# A helical minibinder against a probable nicotinate-nucleotide adenylyltransferase

Target, a probable nicotinate-nucleotide adenylyltransferase from Candidatus Cloacimonadota: MKTVELLRGSFAILGGSFDPVHNGHIYLAREVLSRTPVSKVLMVPAYRHNFKKKDIFLDYDLRLELLKKAIQNCNLLKFVSQPAEEFSTPIEVWDSERGESGYTSDLIRKLKGELPDQNFAFIIGADNLEKLHLWHDYQWLKENVIFIVLPRPNAIIPCNILSEITHHFLDIPMCEISSTQIRSRIARGQSITGMVDPTIEEEIIRSFNE

Starting binder, 70 residues: MTKREKLKELVRKFEALEFRLNLALMKRLDELYPPDTPEGKEARYRIHREVIKAFREAAKKAIRRFEESQ

A model of the two together, with the target as the first chain:
Amino acid sequence: MKTVELLRGSFAILGGSFDPVHNGHIYLAREVLSRTPVSKVLMVPAYRHNFKKKDIFLDYDLRLELLKKAIQNCNLLKFVSQPAEEFSTPIEVWDSERGESGYTSDLIRKLKGELPDQNFAFIIGADNLEKLHLWHDYQWLKENVIFIVLPRPNAIIPCNILSEITHHFLDIPMCEISSTQIRSRIARGQSITGMVDPTIEEEIIRSFNE
Amino acid sequence: MTKREKLKELVRKFEALEFRLNLALMKRLDELYPPDTPEGKEARYRIHREVIKAFREAAKKAIRRFEESQ
């Protein structure tokens, strides 16, 4: 059985700060749905206001709200007039990290506890593979999680780690849009038009200019 | 392929086309309108919103026509 077929019916987790959400995030979610047999992509924003590691500029509830608006406004399945269960929105925003550790192993354990018959996959950039064995509870992760690996420029691909995990490489074009780019443009008073969904663009700009 | 599978494929094709439209429009607007003047920013914002709104309305019509057809 090819590894990609093990993804059938799984919920693929796309974690991140989404600070802010942008069209590149939606692109990734759609490419996973198009190129794998996963049934849903779950966008799961990081909860922690962790002053030690990275500046997360937008409040957690605002990041959740902006994600939900972006998904709702770009989801064209909503135009189907006779919806069935198989037409349900395949990209969802889950509030699963609220008050949690931030460890991927803890997240997936929580989700498996809530949905014991549901399989989960985790979307990871190739640049994170080198240190994946240092993630909290890596032994559990490699035994319980299927990884969907996204290409990254200059990523070192560790063959030893790949041999230990169940994974699928997703060969897709790299997206030019990043949250860092967006924040930099806002700081310089420059337009971010086209980088985010137009229905949330003004709210994003206001939120960073407060 | 069933009609329902064809409908899902149609929707996904419109979603992919919207993303490519966003990228092309972003690059063209960067060429035509200054990103850092009030007039340039307003023009970029208005044009992008109008184009994407029109695209989504056209996609809705096409999806509904497919549902109504054989």

## The site

The binder laid two helices, joined by a loop, across an extended surface. At one end, the target offered a loop containing Leu76, Leu77 and Phe79, near its helical residues Tyr27 and Arg30. At the other, it offered the loop from Gly189 to Pro198, flanked by Arg185 and by the acidic pair Glu201 and Glu202.

All structures and binding outcomes described here were computed, and none was measured. Each variant was made from the running best and compared with it.

## The two ends of the interface

Mutating Tyr45 to Arg, in the binder's second helix, was predicted to strengthen binding. The tyrosine had rested against target Glu201 and Glu202 and hydrogen-bonded to the latter. Arginine kept both contacts and turned the hydrogen bond into a salt bridge, so a positive charge probably suited this acidic patch better. The variant became the running best.

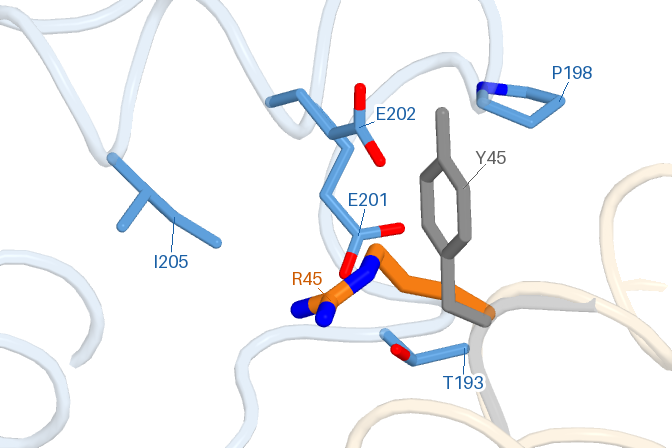
Tyr45 to Arg near target Glu201 and Glu202, with the old side chain in gray, the new one in orange and target residues in blue. Each close-up shows one of several predicted models, with close polar atoms joined by dashes; the text counts only contacts that most of the models share.

Lys8 to Tyr, in the first helix, left computed binding about the same. In the running best, the lysine had no consistent partner, whereas the new ring lay against target Leu77 and Phe87. Some contacts elsewhere came and went, and the added hydrophobic packing brought no net gain. Lys8 stayed.

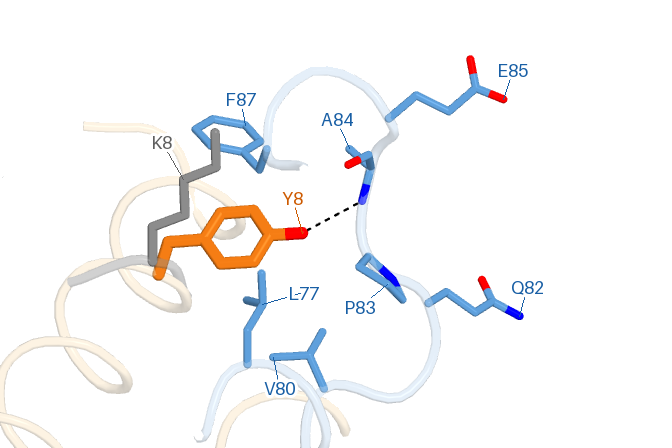
Lys8 to Tyr, with target Leu77, Val80 and Phe87.

A variant combining Glu18 to Arg in the first helix with Ile63 to Gln in the second was predicted to bind worse. Glu18 had only grazed target Arg30, Cys74 and Leu76, and its replacement put a positive charge close to Arg30. Ile63 had packed against target Phe79 and Val80, which the polar glutamine hardly reached. Repulsion, lost packing or both could have been responsible, and neither mutation was kept.

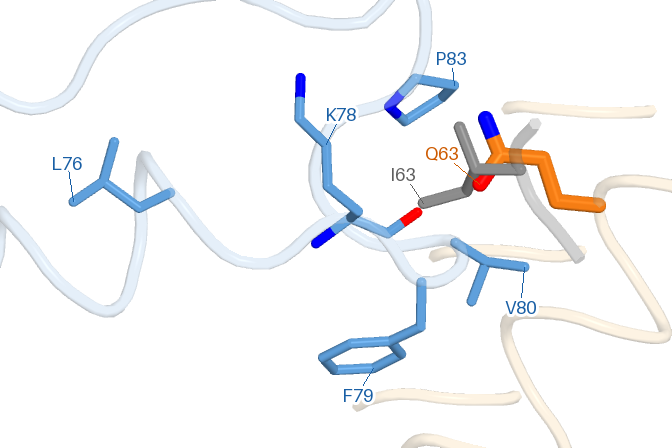
Ile63 to Gln, with target Leu76, Phe79 and Val80.

Computed binding went up with Pro35 to Glu, in the binder's connecting loop. Proline had contributed a backbone hydrogen bond to target Ser191. Glutamate preserved that bond and added a salt bridge to target Arg185, a plausible source of the gain, although contacts along the helices also changed. This variant, carrying Arg45 and Glu35, became the running best.

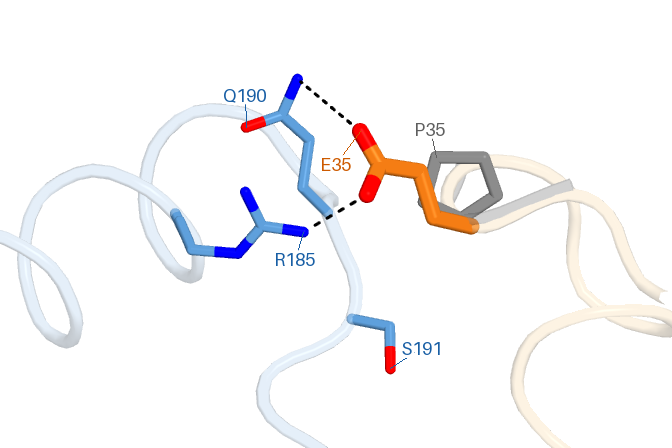
Pro35 to Glu, with target Arg185, Gln190 and Ser191.

Shortening Glu67 to Asp, near the end of the second helix, made no appreciable difference to predicted binding. Aspartate gave up the packing against target Val80 and Ser81 but still hydrogen-bonded to the side chain and backbone of Ser81, which may have been enough. The distant salt bridge from binder Glu35 also disappeared, showing that this contact could lapse without an overall penalty. Glu67 was retained.

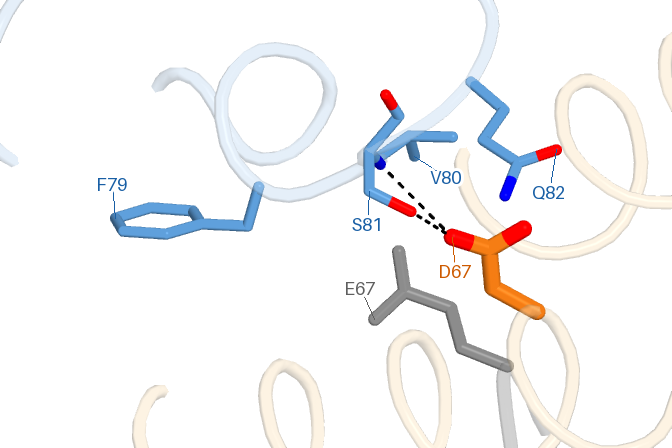
Glu67 to Asp, with target Val80, Ser81 and Gln82.

## The helix faces and the target's loops

Asn22 to Ser, in the first helix, was expected to reduce affinity. The asparagine had hydrogen-bonded to the backbone of target Gly194, while serine made only glancing contact. Serine can form such bonds too, but it was probably too short to reach, and Asn22 stayed.

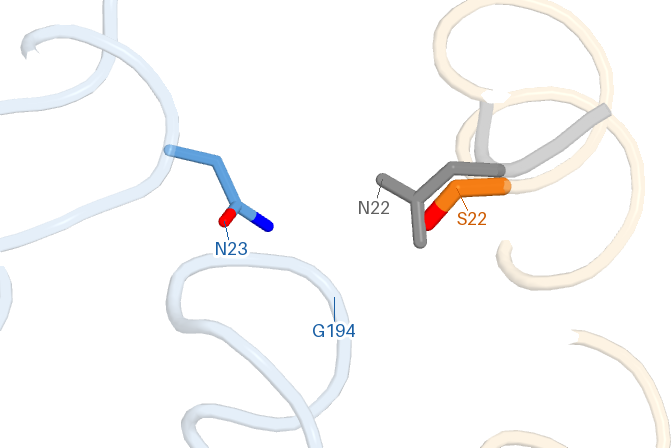
Asn22 to Ser, with target Asn23 and Gly194.

Changing Ile63 to His, in the second helix, was predicted to weaken binding. Isoleucine had packed against target Val80. Histidine met Phe79 instead, and the binder shifted on the target, losing contacts that included the hydrogen bond from its Asn22. Like the earlier glutamine, the more polar ring seemed a poor substitute for an aliphatic side chain beside this hydrophobic loop. The mutation was dropped.

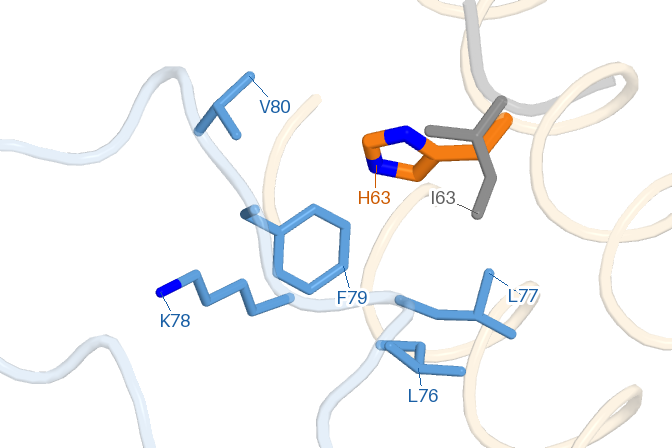
Ile63 to His, with target Leu76, Phe79 and Val80.

At the neighboring position, Arg64 to Tyr left predicted affinity essentially unchanged. Arginine had donated a hydrogen bond to the backbone of target Phe79, and tyrosine found no lasting partner. That bond apparently contributed little, perhaps because water could readily replace it. The running best kept Arg64.

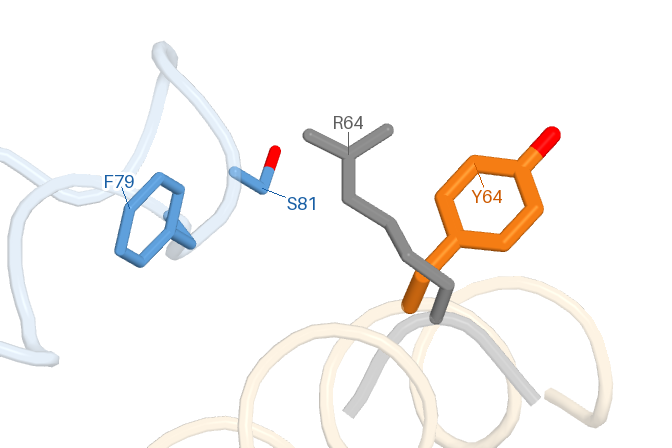
Arg64 to Tyr, with target Phe79 and Ser81.

With Ile52 to Leu, in the middle of the second helix, computed binding went down sharply. Isoleucine had sat against target Pro198, but leucine held no stable contact with the target, and binder Arg45 also lost its packing against target Glu201. The two isomers differ in where they branch, which suggested that the fit against the proline ring depended on shape as well as hydrophobicity. Ile52 remained.

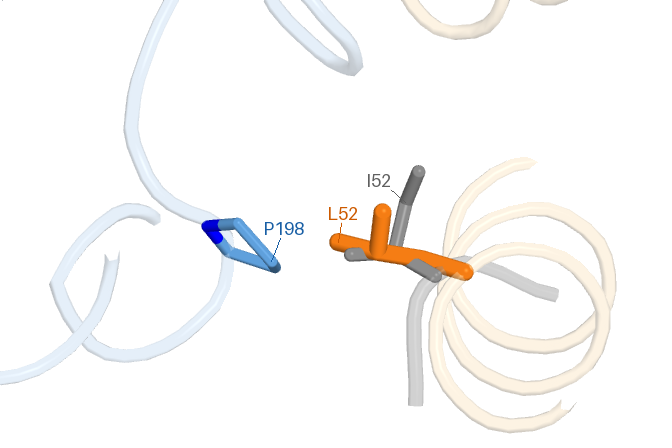
Ile52 to Leu, with target Pro198.

## The surface around target Arg30 and Phe79

The variant with Glu15 to Asn, in the first helix, was predicted to bind far worse. Glutamate had formed a salt bridge with target Arg30 and packed against both Arg30 and Leu76. The shorter, neutral asparagine still touched Arg30 and hydrogen-bonded to it, but lost the charge pairing and the leucine contact. A neutral hydrogen bond seemed unable to make up for these, and the mutation was discarded.

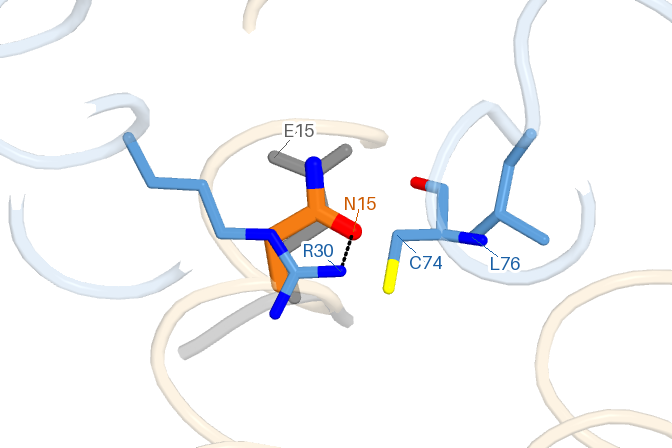
Glu15 to Asn, with target Arg30, Cys74 and Leu76.

One helical turn along, Glu18 to Tyr was expected to reduce affinity greatly. Glutamate had only brushed target Arg30, whereas tyrosine packed against target Cys74. Elsewhere, the hydrogen bond from binder Asn22 and the salt bridge from Glu35 were lost. The local contacts did not explain so large a drop, though removing a negative charge near Arg30 or adding bulk might have mattered. Glu18 was kept.

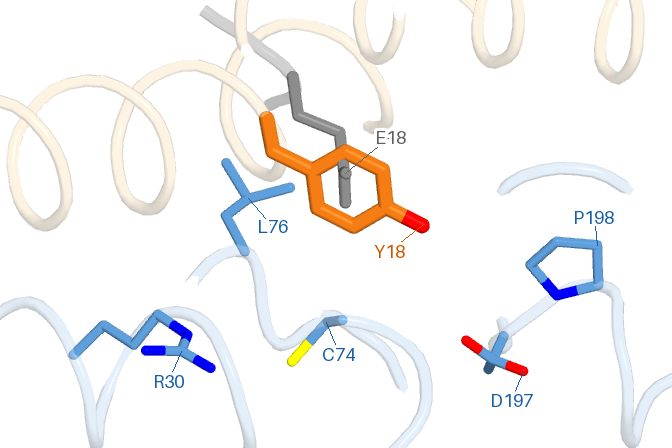
Glu18 to Tyr, with target Arg30, Cys74 and Leu76.

Arg64 to Phe, in the second helix, was predicted to bind about as well as the running best. Like tyrosine, phenylalanine gave up the hydrogen bond to the backbone of target Phe79 and made no persistent contact of its own. Two similar results suggested that this position carried little of the interface. The mutation was not carried forward.

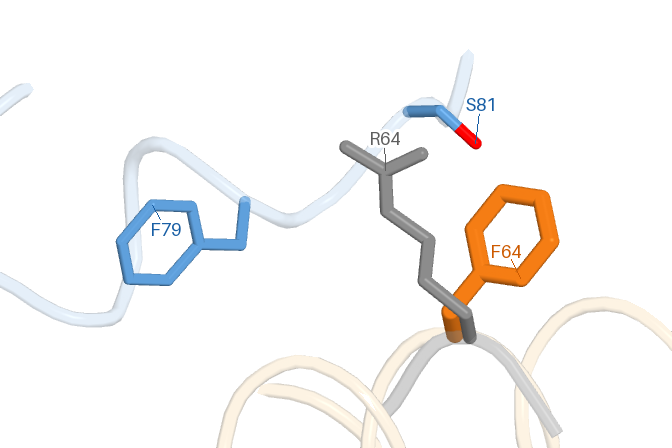
Arg64 to Phe, with target Phe79 and Ser81.

Computed binding fell steeply for Glu18 to Trp, in the first helix. The indole packed against target Leu76 in place of the glutamate's faint contact with Arg30, yet the variant was set aside. Arginine, tyrosine and tryptophan were all larger than glutamate and all lacked its negative charge. Size or charge could therefore have mattered here, even though Glu18 itself made so little direct contact.

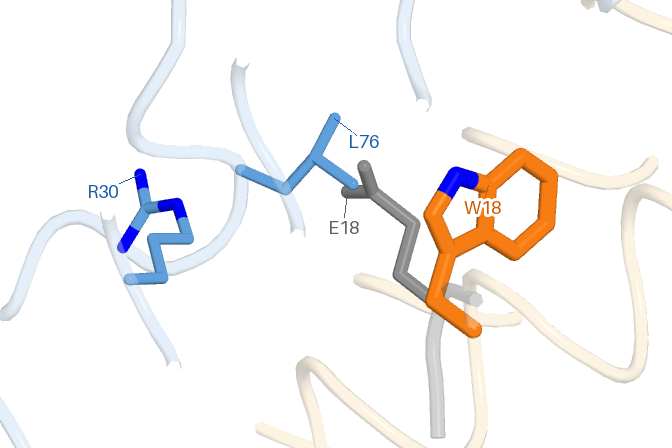
Glu18 to Trp, with target Arg30 and Leu76.

Replacing Glu15 with Leu, also in the first helix, was predicted to weaken binding severely. Leucine still lay against target Arg30, but the salt bridge and the contact with target Leu76 were gone, as were hydrogen bonds from binder Arg56 and Glu67. A polar and a nonpolar substitute had now fared similarly, pointing to the charge and reach of glutamate as the likely requirements. Glu15 stayed.

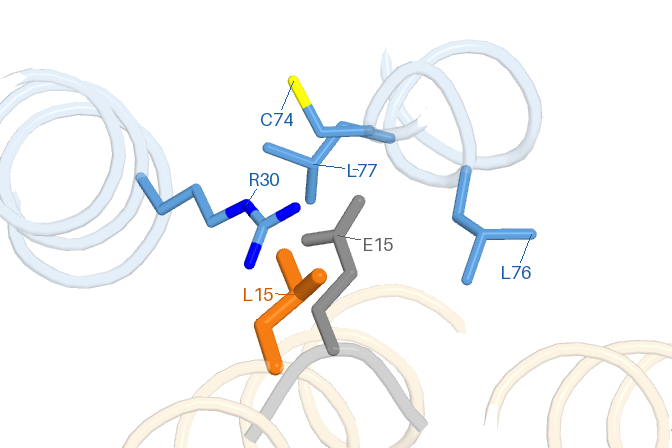
Glu15 to Leu, with target Arg30, Leu76 and Leu77.

## The stretch from target Ser191 to Glu202

Arg44 to Thr, early in the second helix, gave a variant predicted to bind much worse. Both side chains packed against target Thr193, so the local contacts offered no clear explanation. Binder Asn22 and Glu35 lost their hydrogen bond and salt bridge, respectively, and the short, branched threonine may have supported the helix less well. Arg44 was retained.

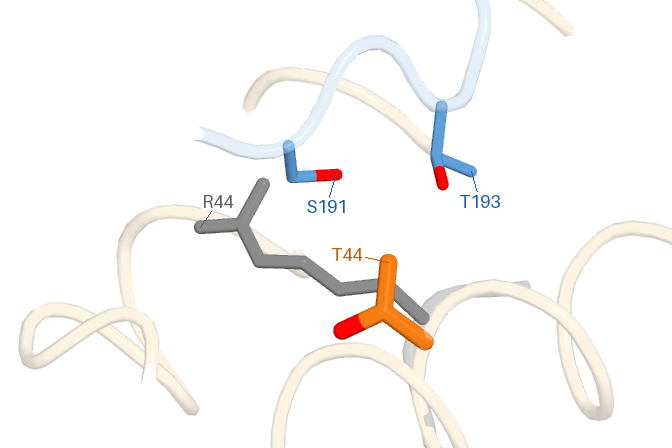
Arg44 to Thr, with target Ser191 and Thr193.

Together, Met26 to Gln in the first helix and His48 to Tyr in the second were expected to enhance affinity. Glutamine packed against target Thr193 and Gly194, as methionine had. Tyrosine preserved the histidine's contacts with Thr193, Gly194 and Pro198, and added hydrogen bonds to target Asn23 and the backbone of Val196. The reach of its hydroxyl offered a plausible explanation, but neither mutation was tested alone, so the gain belonged to the pair. Both entered the running best.

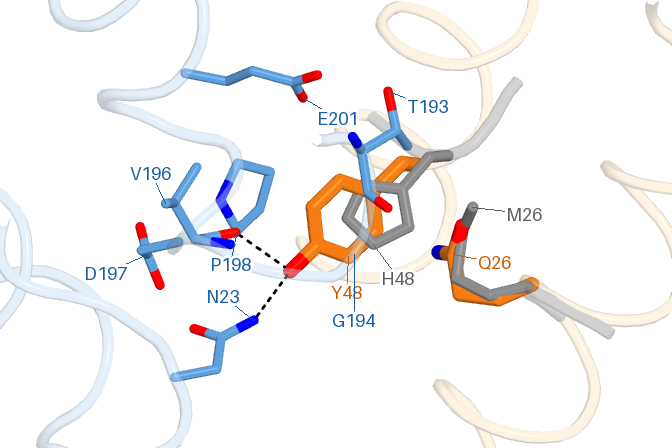
His48 to Tyr and Met26 to Gln, with target Asn23, Thr193, Gly194, Val196 and Pro198.

Reversing a charge in the second helix, Arg49 to Asp, drove computed binding far down. Arginine had packed against target Pro198 and formed a salt bridge with Glu202. Aspartate maintained neither contact, the binder moved on the target, and its Gln26 came away from target Thr193 and Gly194. A short, negative side chain was probably ill suited to this acidic neighborhood, and Arg49 was kept.

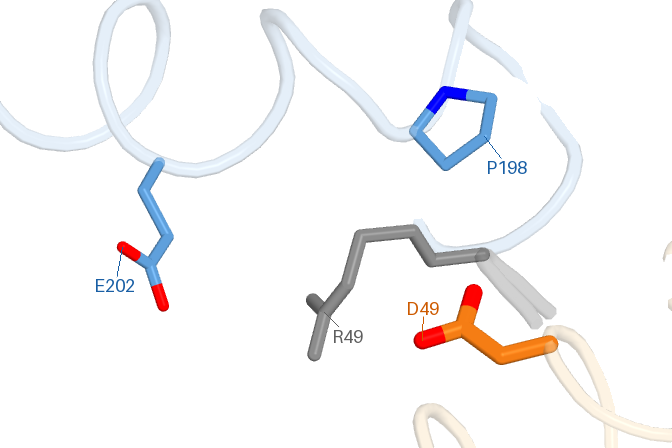
Arg49 to Asp, with target Pro198 and Glu202.

## The interface as a whole

The best design overall carried four mutations: Met26 to Gln, Pro35 to Glu, Tyr45 to Arg and His48 to Tyr. It was predicted to bind far better than the starting binder, and its interface was modelled with confidence. In this complex, binder Glu15 and Glu18 both formed salt bridges with target Arg30.

Final binder: MTKREKLKELVRKFEALEFRLNLALQKRLDELYPEDTPEGKEARRRIYREVIKAFREAAKKAIRRFEESQ

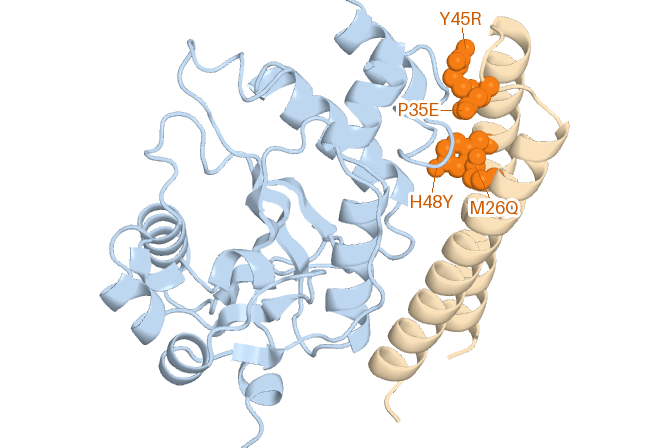
The final complex, with the target in pale blue, the binder in pale orange and the side chains that differ from the start as orange spheres.

The predictions favored a binder that answered the target's charges patch by patch. That meant glutamates at binder positions 15 and 18 facing target Arg30, a glutamate at 35 near Arg185, and arginines at 45 and 49 beside Glu201 and Glu202. Between these patches, they favored side chains with the right shape and reach: Ile52 against target Pro198, Asn22 bonding to the Gly194 backbone, Arg44 over Thr193, and Gln26 together with Tyr48 along the same loop. Position 63 did best with isoleucine beside the target's hydrophobic loop, while positions 8, 64 and 67 tolerated the substitutions tried.

The changes to avoid, by these predictions, were neutral residues at 15, bulky ones at 18, shorter ones at 22 and 44, an acid at 49, polar ones at 63, and even the conservative leucine at 52. New aromatic packing alone, at positions 8 and 18, did not raise computed binding.